The starting design is an antibody Fv against the transcription termination/antitermination protein NusG.

Target sequence: MYKSYKKRWYVLQAFSGFEGRIAQSIREHVKLKKMEKLFGEVMVPSEEVIEIKAGQRKKSEYKFFPGYVLIQMIMNESSWHLVRSIPRVLGFIGGTPDRPLPITDQEVNTIINKLKQVGDKPRPKTLFEPGETVRVNDGPFSDFNGIVEEVDYEKNRLKVSVSIFGRSTPVELDFSQVKKN

Starting design: VH: DVQLQESGPSLVKPSQTLSLTCSVTGDSITRGHWSWIRKFPGNRLEYMGYVYQLGNTGYNPSLKSRISITRDTSKNQYYLDLNSVTTEDTATYYCANIASGYWGQGTLVTVSA VL: DIVLTQSPATLSVTPGNSVSLSCRASQSVLDWLHWYQQKSHESPRLLIKFASESVSGIPSRFSGSGSGTDFTLSINSVETEDFGMYFCQQLSGTPITFGGGTKLEIK

Backbone model:
């Protein structure tokens, strides 16, 4: 079992559609087991989006990483077991099953900054936005999801960070090479 | 709107492999969990398993030696293979996304000599 | 496996009356319990998620309550389109399991 002496960020693979409930269950179990000193934030990266459907404005939630939950924790056997005991948590992402690899500070900061922006105001849905999850439909990363980092509307190009379990690979793509989720 | 549709044979002989296809429209099978569930005569439901968004799977332990769930993302389809069937495998088979609550219409598969 | 026991097996009701359907789990499933309706020759329809959370497009006469091992689906003023089978589903344990169902029929 990998052991950490400071709180680091980890990625949990979770049942898609249950991310919010899982995050809440983790927070509740941490309090119940009196393990608050081993845990920090638990978050499901999302933003509130205003959509227009049938001429009506609707608020909805867009998840940046569907099927994943981010958790700040000191990694040891007891904290690992608490997390693994939560319903519909499939495991930690990255490293090995008994040595989960934390995500980098740069990846965490990118996500946290996007959450701060969303907290200020809802944004209208556009063609593409920084922080939006897209599916790559052409090239070597076809069928993988990525996060739009930058959008160039003049050249119709995207800078997309394709994340495969803690590995972030920036790729420049044309708008035609991706689909919105 | 998301639609799921089961297809495959309605009759399978004992000891053969039951193979079904789920065709999905309105969403990509590369996102979320895509499940197979069956309903036996007498209204008993059994969760069989899923394929997850990167292709990994989870199976009901009672079926683990016989079940395989696979997918073809280019066709937006996922599949059920159940090996070595017996008459006790006669059921209506559903494909479903349980998080969204969308189910297919179901297909009855009869296992008979 | 977590066993979900639904009672009664059959419930006869006159339209306009209210009913309650029971689902009991063999061990705690917290509030990780869904309710489904299934009419003849149709696929299951999600009514209630996480014991008590409403689902968009479901009439407000359907409500759920309970946590742990004891759960109730309530239907206020049953309508003729409500007749059919009702199933509970737990998502806390592995494997996911379903109750045996309650048939709601016209009296």
């Amino acid at each position: 079992m990998y052991k950490s002496y400071k709180k680091r960020w980890y990625v949990l693979q979770a049942f898609s559609g249950f991310e919010g409930r899982i995050a809440q269950s983790i927070r509740e179990h941490v309090k119940l087991k009196k393990m608050e000193k081993l845990f920090g934030e638990v978050m499901v990266p999302s933003e509130e989006v205003i959509e227009i459907k049938a001429g009506q404005r609707k608020k909805s939630e867009y998840k940046f990483f569907p099927g994943y939950v981010l958790i700040q924790m000191i990694m040891n056997e007891s904290s690992w077991h608490l997390v693994r005991s939560i319903p519909r948590v499939l495991g930690f992402i990255g490293g090995t099953p008994d040595r989960p690899l934390p995500i980098t500070d740069q990846e965490v900061n990118t996500i946290i900054n996007k959450l701060k922006q969303v907290g200020d105001k809802p944004r209208p849905k556009t063609l593409f936005e920084p922080g939006e999850t897209v599916r790559v439909n052409d090239g070597p990363f076809s069928d993988f999801n990525g996060i739009v980092e930058e959008v160039d509307y003049e050249k119709n190009r995207l800078k997309v960070s394709v994340s495969i379990f803690g590995r972030s690979t920036p790729v420049e793509l044309d708008f035609s090479q991706v689909k919105k989720n | 709107d998301v639609q799921l549709q089961e297809s495959g044979p309605s009759l399978v002989k004992p000891s053969q492999t039951l193979s079904l296809t789920c065709s999905v429209t309105g969403d990509s099978i590369t996102r979320g969990h895509w499940s197979w569930i069956r309903k036996f005569p007498g209204n008993r439901l059994e969760y069989m398993g899923y394929v997850y968004q990167l292709g990994n799977t989870g199976y009901n332990p009672s079926l683990k030696s016989r079940i395989s769930i696979t997918r073809d993302t280019s066709k937006n389809q996922y599949y059920l293979d159940l090996n070595s069937v017996t008459t006790e495998d006669t059921a209506t088979y559903y494909c479903a996304n349980i998080a969204s609550g969308y189910w297919g219409q179901g297909t009855l598969v009869t296992v008979s000599a | 496996d977590i066993v979900l026991t639904q009672s009664p097996a059959t419930l006869s009701v006159t339209p306009g009356n209210s009913v309650s359907l029971s689902c009991r789990a063999s061990q705690s499933v917290l509030d990780w319990l869904h309710w489904y309706q299934q009419k003849s020759h149709e696929s299951p329809r999600l009514l209630i998620k996480f014991a008590s959370e409403s689902v968009s497009g479901i009439p407000s006469r359907f409500s759920g309550s309970g946590s742990g091992t004891d759960f109730t689906l309530s239907i206020n003023s049953v309508e003729t389109e409500d007749f059919g089978m009702y199933f509970c589903q737990q998502l806390s344990g592995t494997p996911i399991t379903f109750g045996g169902g309650t048939k709601l029929e016209i009296k």

The structures and binding effects here all come from computation, with no experimental measurements behind them. Numbering runs sequentially along each chain. Antibody residues are labelled heavy or light, and unlabelled residues belong to NusG.

The Fv sits over the target's F15–F18 loop, the helix that follows it, and a loop carrying P87 and R88. Light W32 lies against F18, R21, I22, P87 and R88, light D31 and light E53 form salt bridges with R21, and CDR-L3 hydrogen bonds to R88. The heavy chain covers Q13 through S16 and reaches P66 and F18.

## Step 1: heavy H33T/light S92F

Heavy H33, in CDR-H1, rests on F15 and S16 and hydrogen bonds to the S16 backbone. Light S92, in CDR-L3, touches P87. The double mutant is predicted to bind better and becomes the current lead.

Heavy T33 keeps only the F15 contact, light F92 stays on P87, and heavy A99 leaves F18. An aromatic ring is a natural partner for proline and may explain the gain, though neither mutation is tested alone.

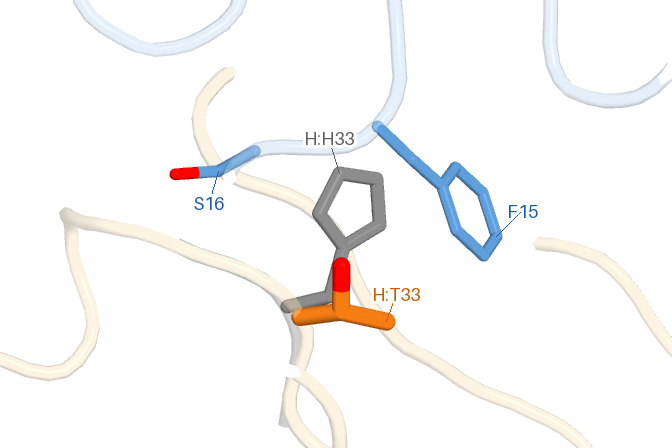
Heavy H33T beside F15 and S16, with the old binder laid onto the new pose; close-ups show old side chains in gray, new ones in orange and target residues in blue. Dashes in these pictures mark polar contacts in a single prediction; the text counts only contacts that most of the models share.

## Step 2: heavy T33W/Y50Q

Heavy T33 and heavy Y50, from CDR-H2, both lie against F15. Replacing them together scores far below the current lead and is dropped.

Neither new residue can be placed reliably, so there are no contacts to interpret. Tryptophan may be too large for the space, glutamine may be a poor substitute for a ring next to F15, or both.

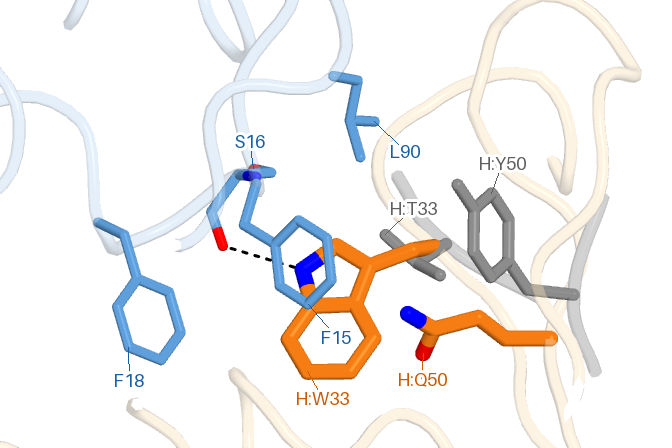
Heavy T33W/Y50Q with target F15, S16, F18 and L90.

## Step 3: heavy G32P/light L30M

Heavy G32 in CDR-H1 only grazes S16, and light L30 in CDR-L1 only grazes S25. This pair is predicted to be harmless but no improvement, so the current lead stands.

The proline remains marginal, while the methionine reaches H29. Heavy A99 regains F18, and heavy Y52 trades a hydrogen bond to the S16 backbone for one to the G67 backbone. These rearrangements seem to add up to little.

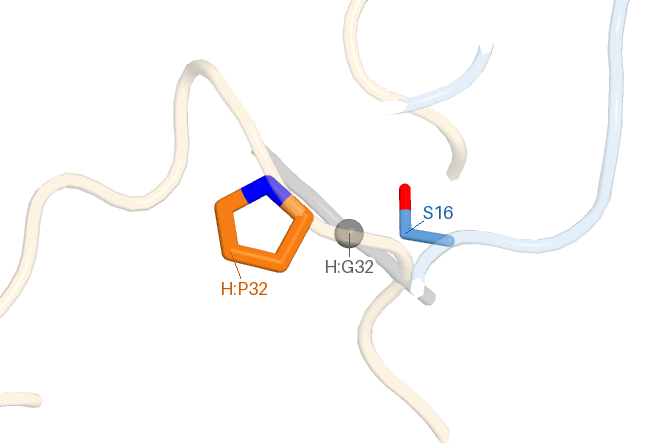
Heavy G32P next to target S16.

## Step 4: heavy D27Y/light G93R

Heavy D27 in CDR-H1 has no consistent partner, while the backbone of light G93 in CDR-L3 hydrogen bonds to R88. The variant ranks about level with the current lead and is not kept.

The tyrosine finds no partner either, and the arginine hardly meets R88. The pose shifts: heavy T33 gains hydrogen bonds to S16 and heavy Y50 reaches L90, while heavy Y52 loses F15 and S16 and heavy L54 loses P170. Gains and losses plausibly cancel.

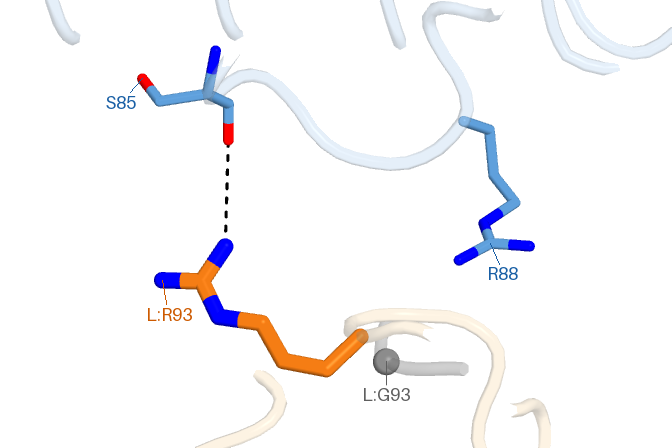
Light G93R with target S85 and R88.

## Step 5: heavy G26D

Heavy G26, at the start of CDR-H1, makes no lasting contact with NusG. Aspartate here is expected to enhance affinity, and the variant takes over as the current lead.

Its backbone hydrogen bonds to K155, but its charge sits near the similarly negative E154. A backbone bond does not require aspartate, so the contacts leave this gain largely unexplained.

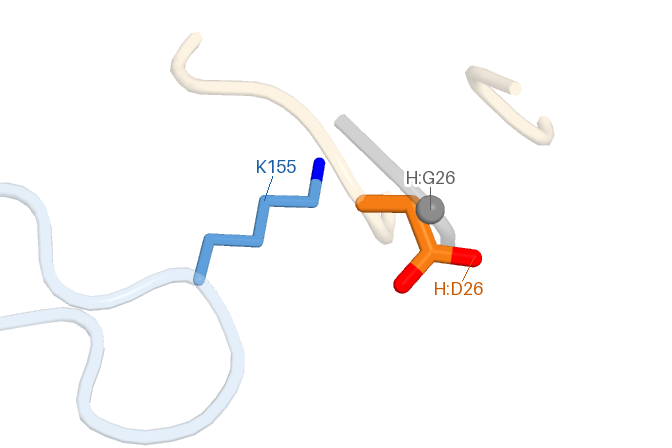
Heavy G26D near target K155.

## Step 6: heavy S28N/N56D

Heavy S28 in CDR-H1 brushes K159, and heavy N56 in CDR-H2 hydrogen bonds to Q13. Predicted binding is essentially unchanged, and neither mutation is carried forward.

Heavy N28 has no regular contact, and heavy D56 preserves the bond to Q13. Asparagine and aspartate are similar in shape and can both accept a hydrogen bond, which probably makes that exchange easy.

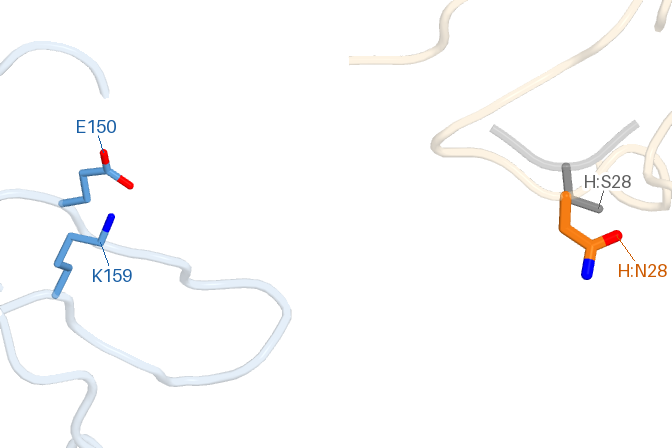
Heavy S28N with target E150 and K159.

## Step 7: heavy D27N/light F92D

In the current lead, heavy D27 just reaches K155 and light F92 sits against P87. The variant is predicted to bind worse and is set aside.

Heavy N27 loses its faint contact, and light D92 only skims P87 and R88, forming no salt bridge. Lost nonpolar packing on P87 is the likelier cause, since heavy position 27 accepted tyrosine in step 4, but that remains an inference.

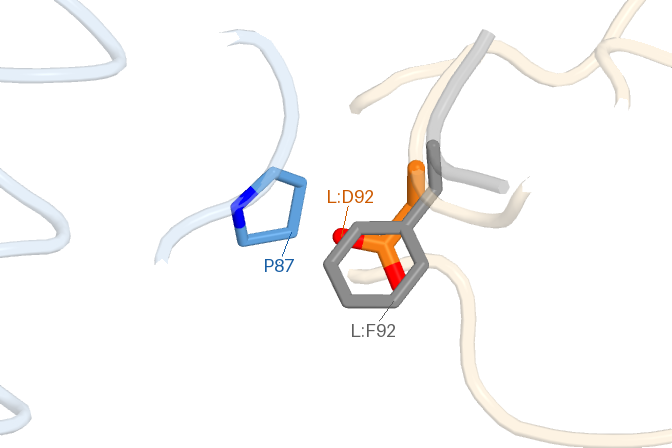
Light F92D beside target P87.

## Step 8: heavy Y52V/light P95L

Heavy Y52 in CDR-H2 covers Q13, A14, F15 and L90 and hydrogen bonds to the backbones of A14 and S16. Light P95 in CDR-L3 has no stable contact. The pair scores above the current lead and replaces it.

Valine retains only L90, leucine lightly touches R88, and light T94 loses a hydrogen bond to R88. Meanwhile, the heavy R31 backbone bonds to S16, and heavy Q53 settles against G67 and bonds to its backbone. Removing the large ring may let neighbouring residues seat better, although losing the proline could also help by reshaping CDR-L3.

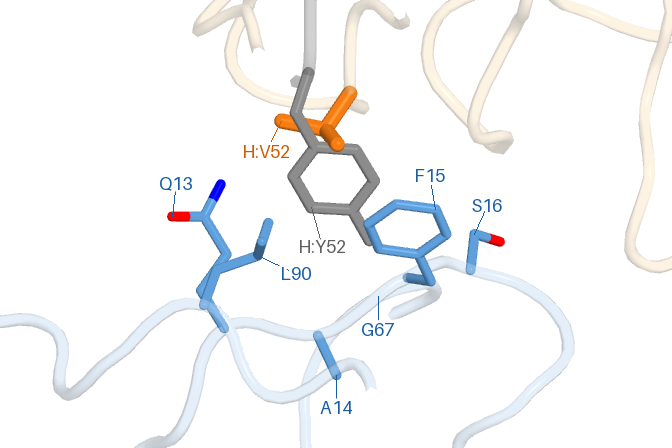
Heavy Y52V with target Q13, A14, F15, S16, G67 and L90.

## Step 9: light W32E

Light W32 in CDR-L1 packs against F18, R21, P87 and R88. On its own, the mutation to glutamate is predicted to be severely harmful, and it is discarded.

No dependable pose emerges for the new residue. An acid might seem suited to the nearby arginines, but this site probably needs the broad indole ring, which can cover F18 and P87 while lying against arginine side chains.

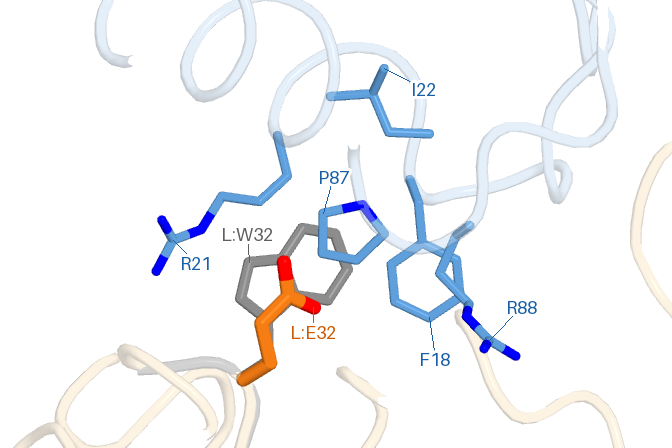
Light W32E laid onto the earlier design's pose, with target F18, R21, I22, P87 and R88.

## Step 10: heavy L54N/light L30E

Heavy L54 in CDR-H2 leans on Y68, and light L30 makes slight contact with H29. With both replaced, the design ranks better and becomes the current lead.

Heavy N54 hydrogen bonds to Q13, and light E30 to H29. Heavy R31 adds a bond to Y62, while heavy V52 lets go of L90. Polar side chains appear to suit these polar partners, though their separate contributions are unknown.

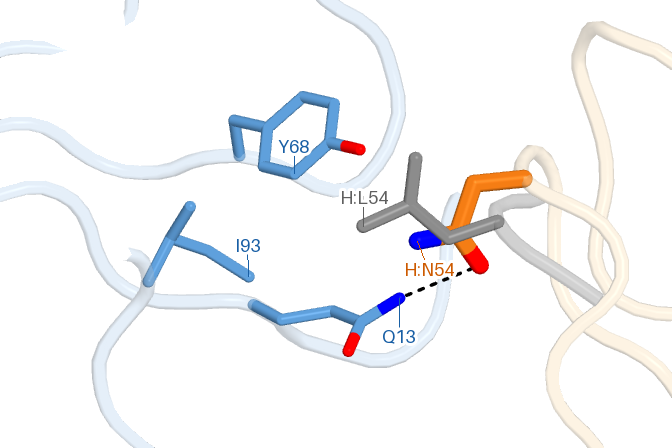
Heavy L54N with target Q13, Y68 and I93.

## Step 11: light E30R/D31G

Light E30 holds the hydrogen bond to H29, and its CDR-L1 neighbour light D31 forms a salt bridge with R21. Changing both is expected to reduce affinity sharply, so the current lead stays.

Arginine still bonds to H29, but glycine scarcely reaches R21. Heavy R31 also loses its bond to Y62, and heavy I98 comes off F18. The missing salt bridge is the obvious suspect, perhaps compounded by a new positive charge near R21.

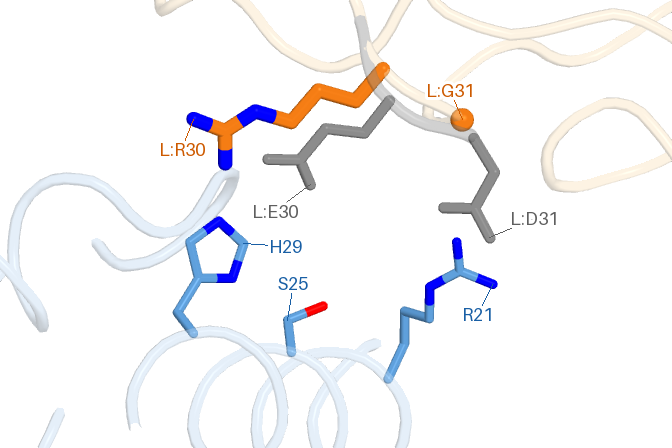
Light E30R/D31G with target R21, S25 and H29.

## Step 12: light D31E/F50W

Light D31 pairs with R21, and light F50 in CDR-L2 lies against F18 and R21. The variant ranks worse and is not adopted.

Both replacements keep those contacts, but the longer glutamate comes close to the target's E28. Heavy Q53 loses Y68 and its bond to the P66 backbone, and heavy V52 takes over L90 from heavy Y50. Charge repulsion, extra bulk nudging the Fv, or both could be responsible.

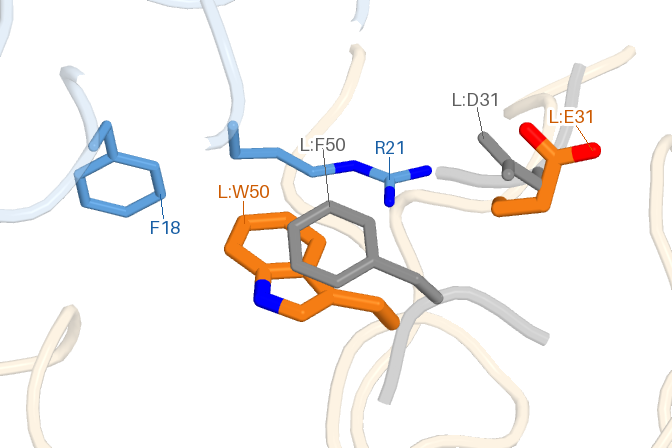
Light D31E/F50W with target F18 and R21.

## Step 13: light D31W/W32G

These mutations replace the acid paired with R21 and the ring spanning F18, R21, P87 and R88, in effect moving the tryptophan back one position. The result is predicted to bind much worse and is rejected.

Light W31 packs only against R21, and light G32 has no persistent contact. Heavy R31 and heavy Q53 lose their packing on P66, and heavy R31 its bond to the K63 backbone. Together with step 9, this suggests that the ring is needed at light position 32 itself, although the lost salt bridge may contribute too.

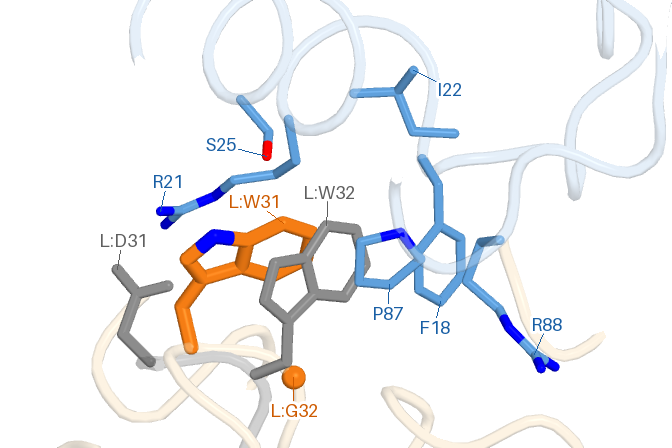
Light D31W/W32G with target F18, R21, I22, S25, P87 and R88.

## Step 14: heavy T33I

By now heavy T33 both contacts F15 and hydrogen bonds to the S16 backbone. Isoleucine scores below the current lead, so threonine is retained.

The F15 contact survives, but isoleucine has no hydroxyl and the bond to S16 disappears. Heavy R31 also loses Y62 and its bond to the K63 backbone. In this pose, a small polar residue probably helps hold CDR-H1 in place.

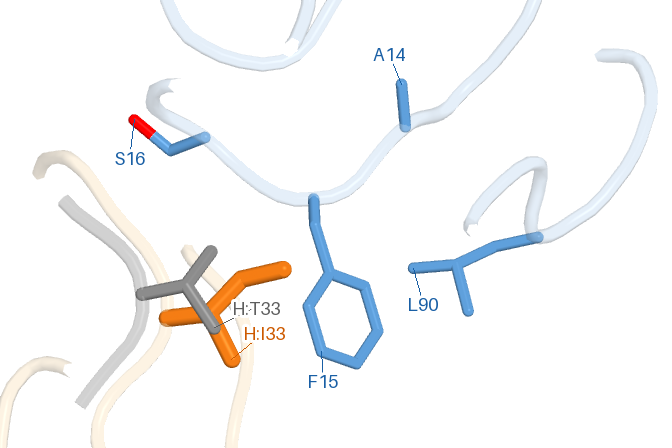
Heavy T33I with target A14, F15, S16 and L90.

## Step 15: light F50Y/F92L

Light F50 contacts F18 and R21, while light F92 covers P87. The two mutations together are predicted to be harmful and are left out.

Tyrosine keeps R21 but loses F18, and leucine still touches P87. Heavy Q53 gains S16 and loses Y68, heavy Y50 leaves L90, and heavy N54 loses its bond to Q13. The added hydroxyl may displace the ring from F18, or leucine may cover proline less well than phenylalanine does.

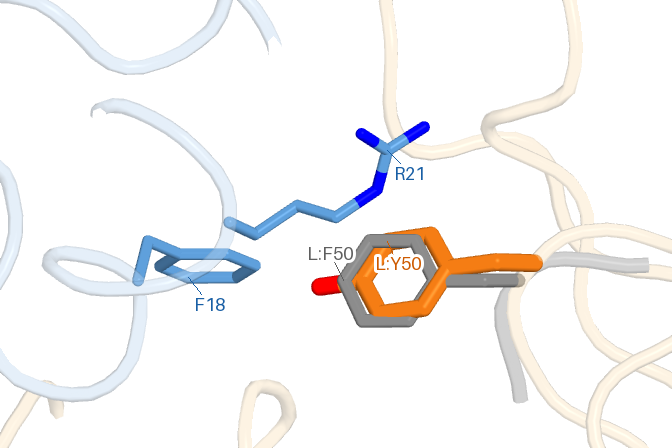
Light F50Y with target F18 and R21.

## The best design and what the target wants

The best design overall is the one from step 10, carrying heavy G26D/H33T/Y52V/L54N and light L30E/S92F/P95L. It is predicted to bind far better than the start, and its interface is modelled with confidence.

Final design: VH: DVQLQESGPSLVKPSQTLSLTCSVTDDSITRGTWSWIRKFPGNRLEYMGYVVQNGNTGYNPSLKSRISITRDTSKNQYYLDLNSVTTEDTATYYCANIASGYWGQGTLVTVSA VL: DIVLTQSPATLSVTPGNSVSLSCRASQSVEDWLHWYQQKSHESPRLLIKFASESVSGIPSRFSGSGSGTDFTLSINSVETEDFGMYFCQQLFGTLITFGGGTKLEIK

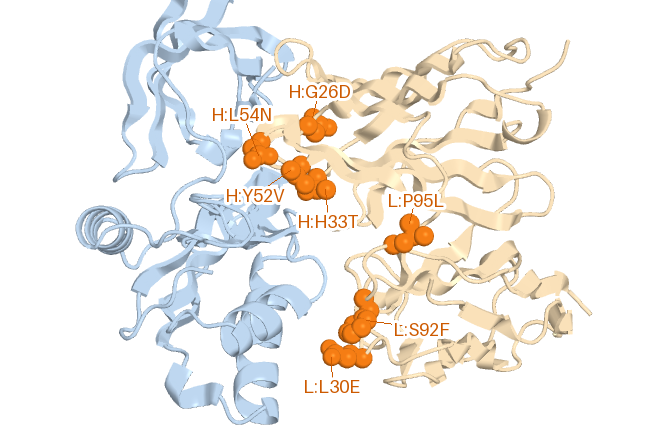
The whole final complex, with the target in pale blue, the binder in pale orange and side chains that differ from the start as orange spheres.

The predictions favor aromatic cover over F18, R21, P87 and R88. Tryptophan at light 32 has the clearest support, and paired mutations point to phenylalanine at light 50 and 92. A short acid at light 31 suits R21, while CDR-L3 backbone groups hold R88.

Around F15 and S16, they favor a small hydrogen-bonding residue at heavy 33, with heavy Y50 and heavy I98 supplying nonpolar packing. Heavy 52 does not need a large ring. Polar side chains suit the surrounding surface: heavy R31 at Y62 and K63, heavy Q53 at P66 and G67, heavy N54 at Q13 and light E30 at H29. Aspartate at heavy 26 is favored too, without a clear role in the final interface.

The predictions argue against removing the light 32 ring, giving up the salt bridge to R21, extending an acid toward E28, or putting a larger nonpolar residue at heavy 33.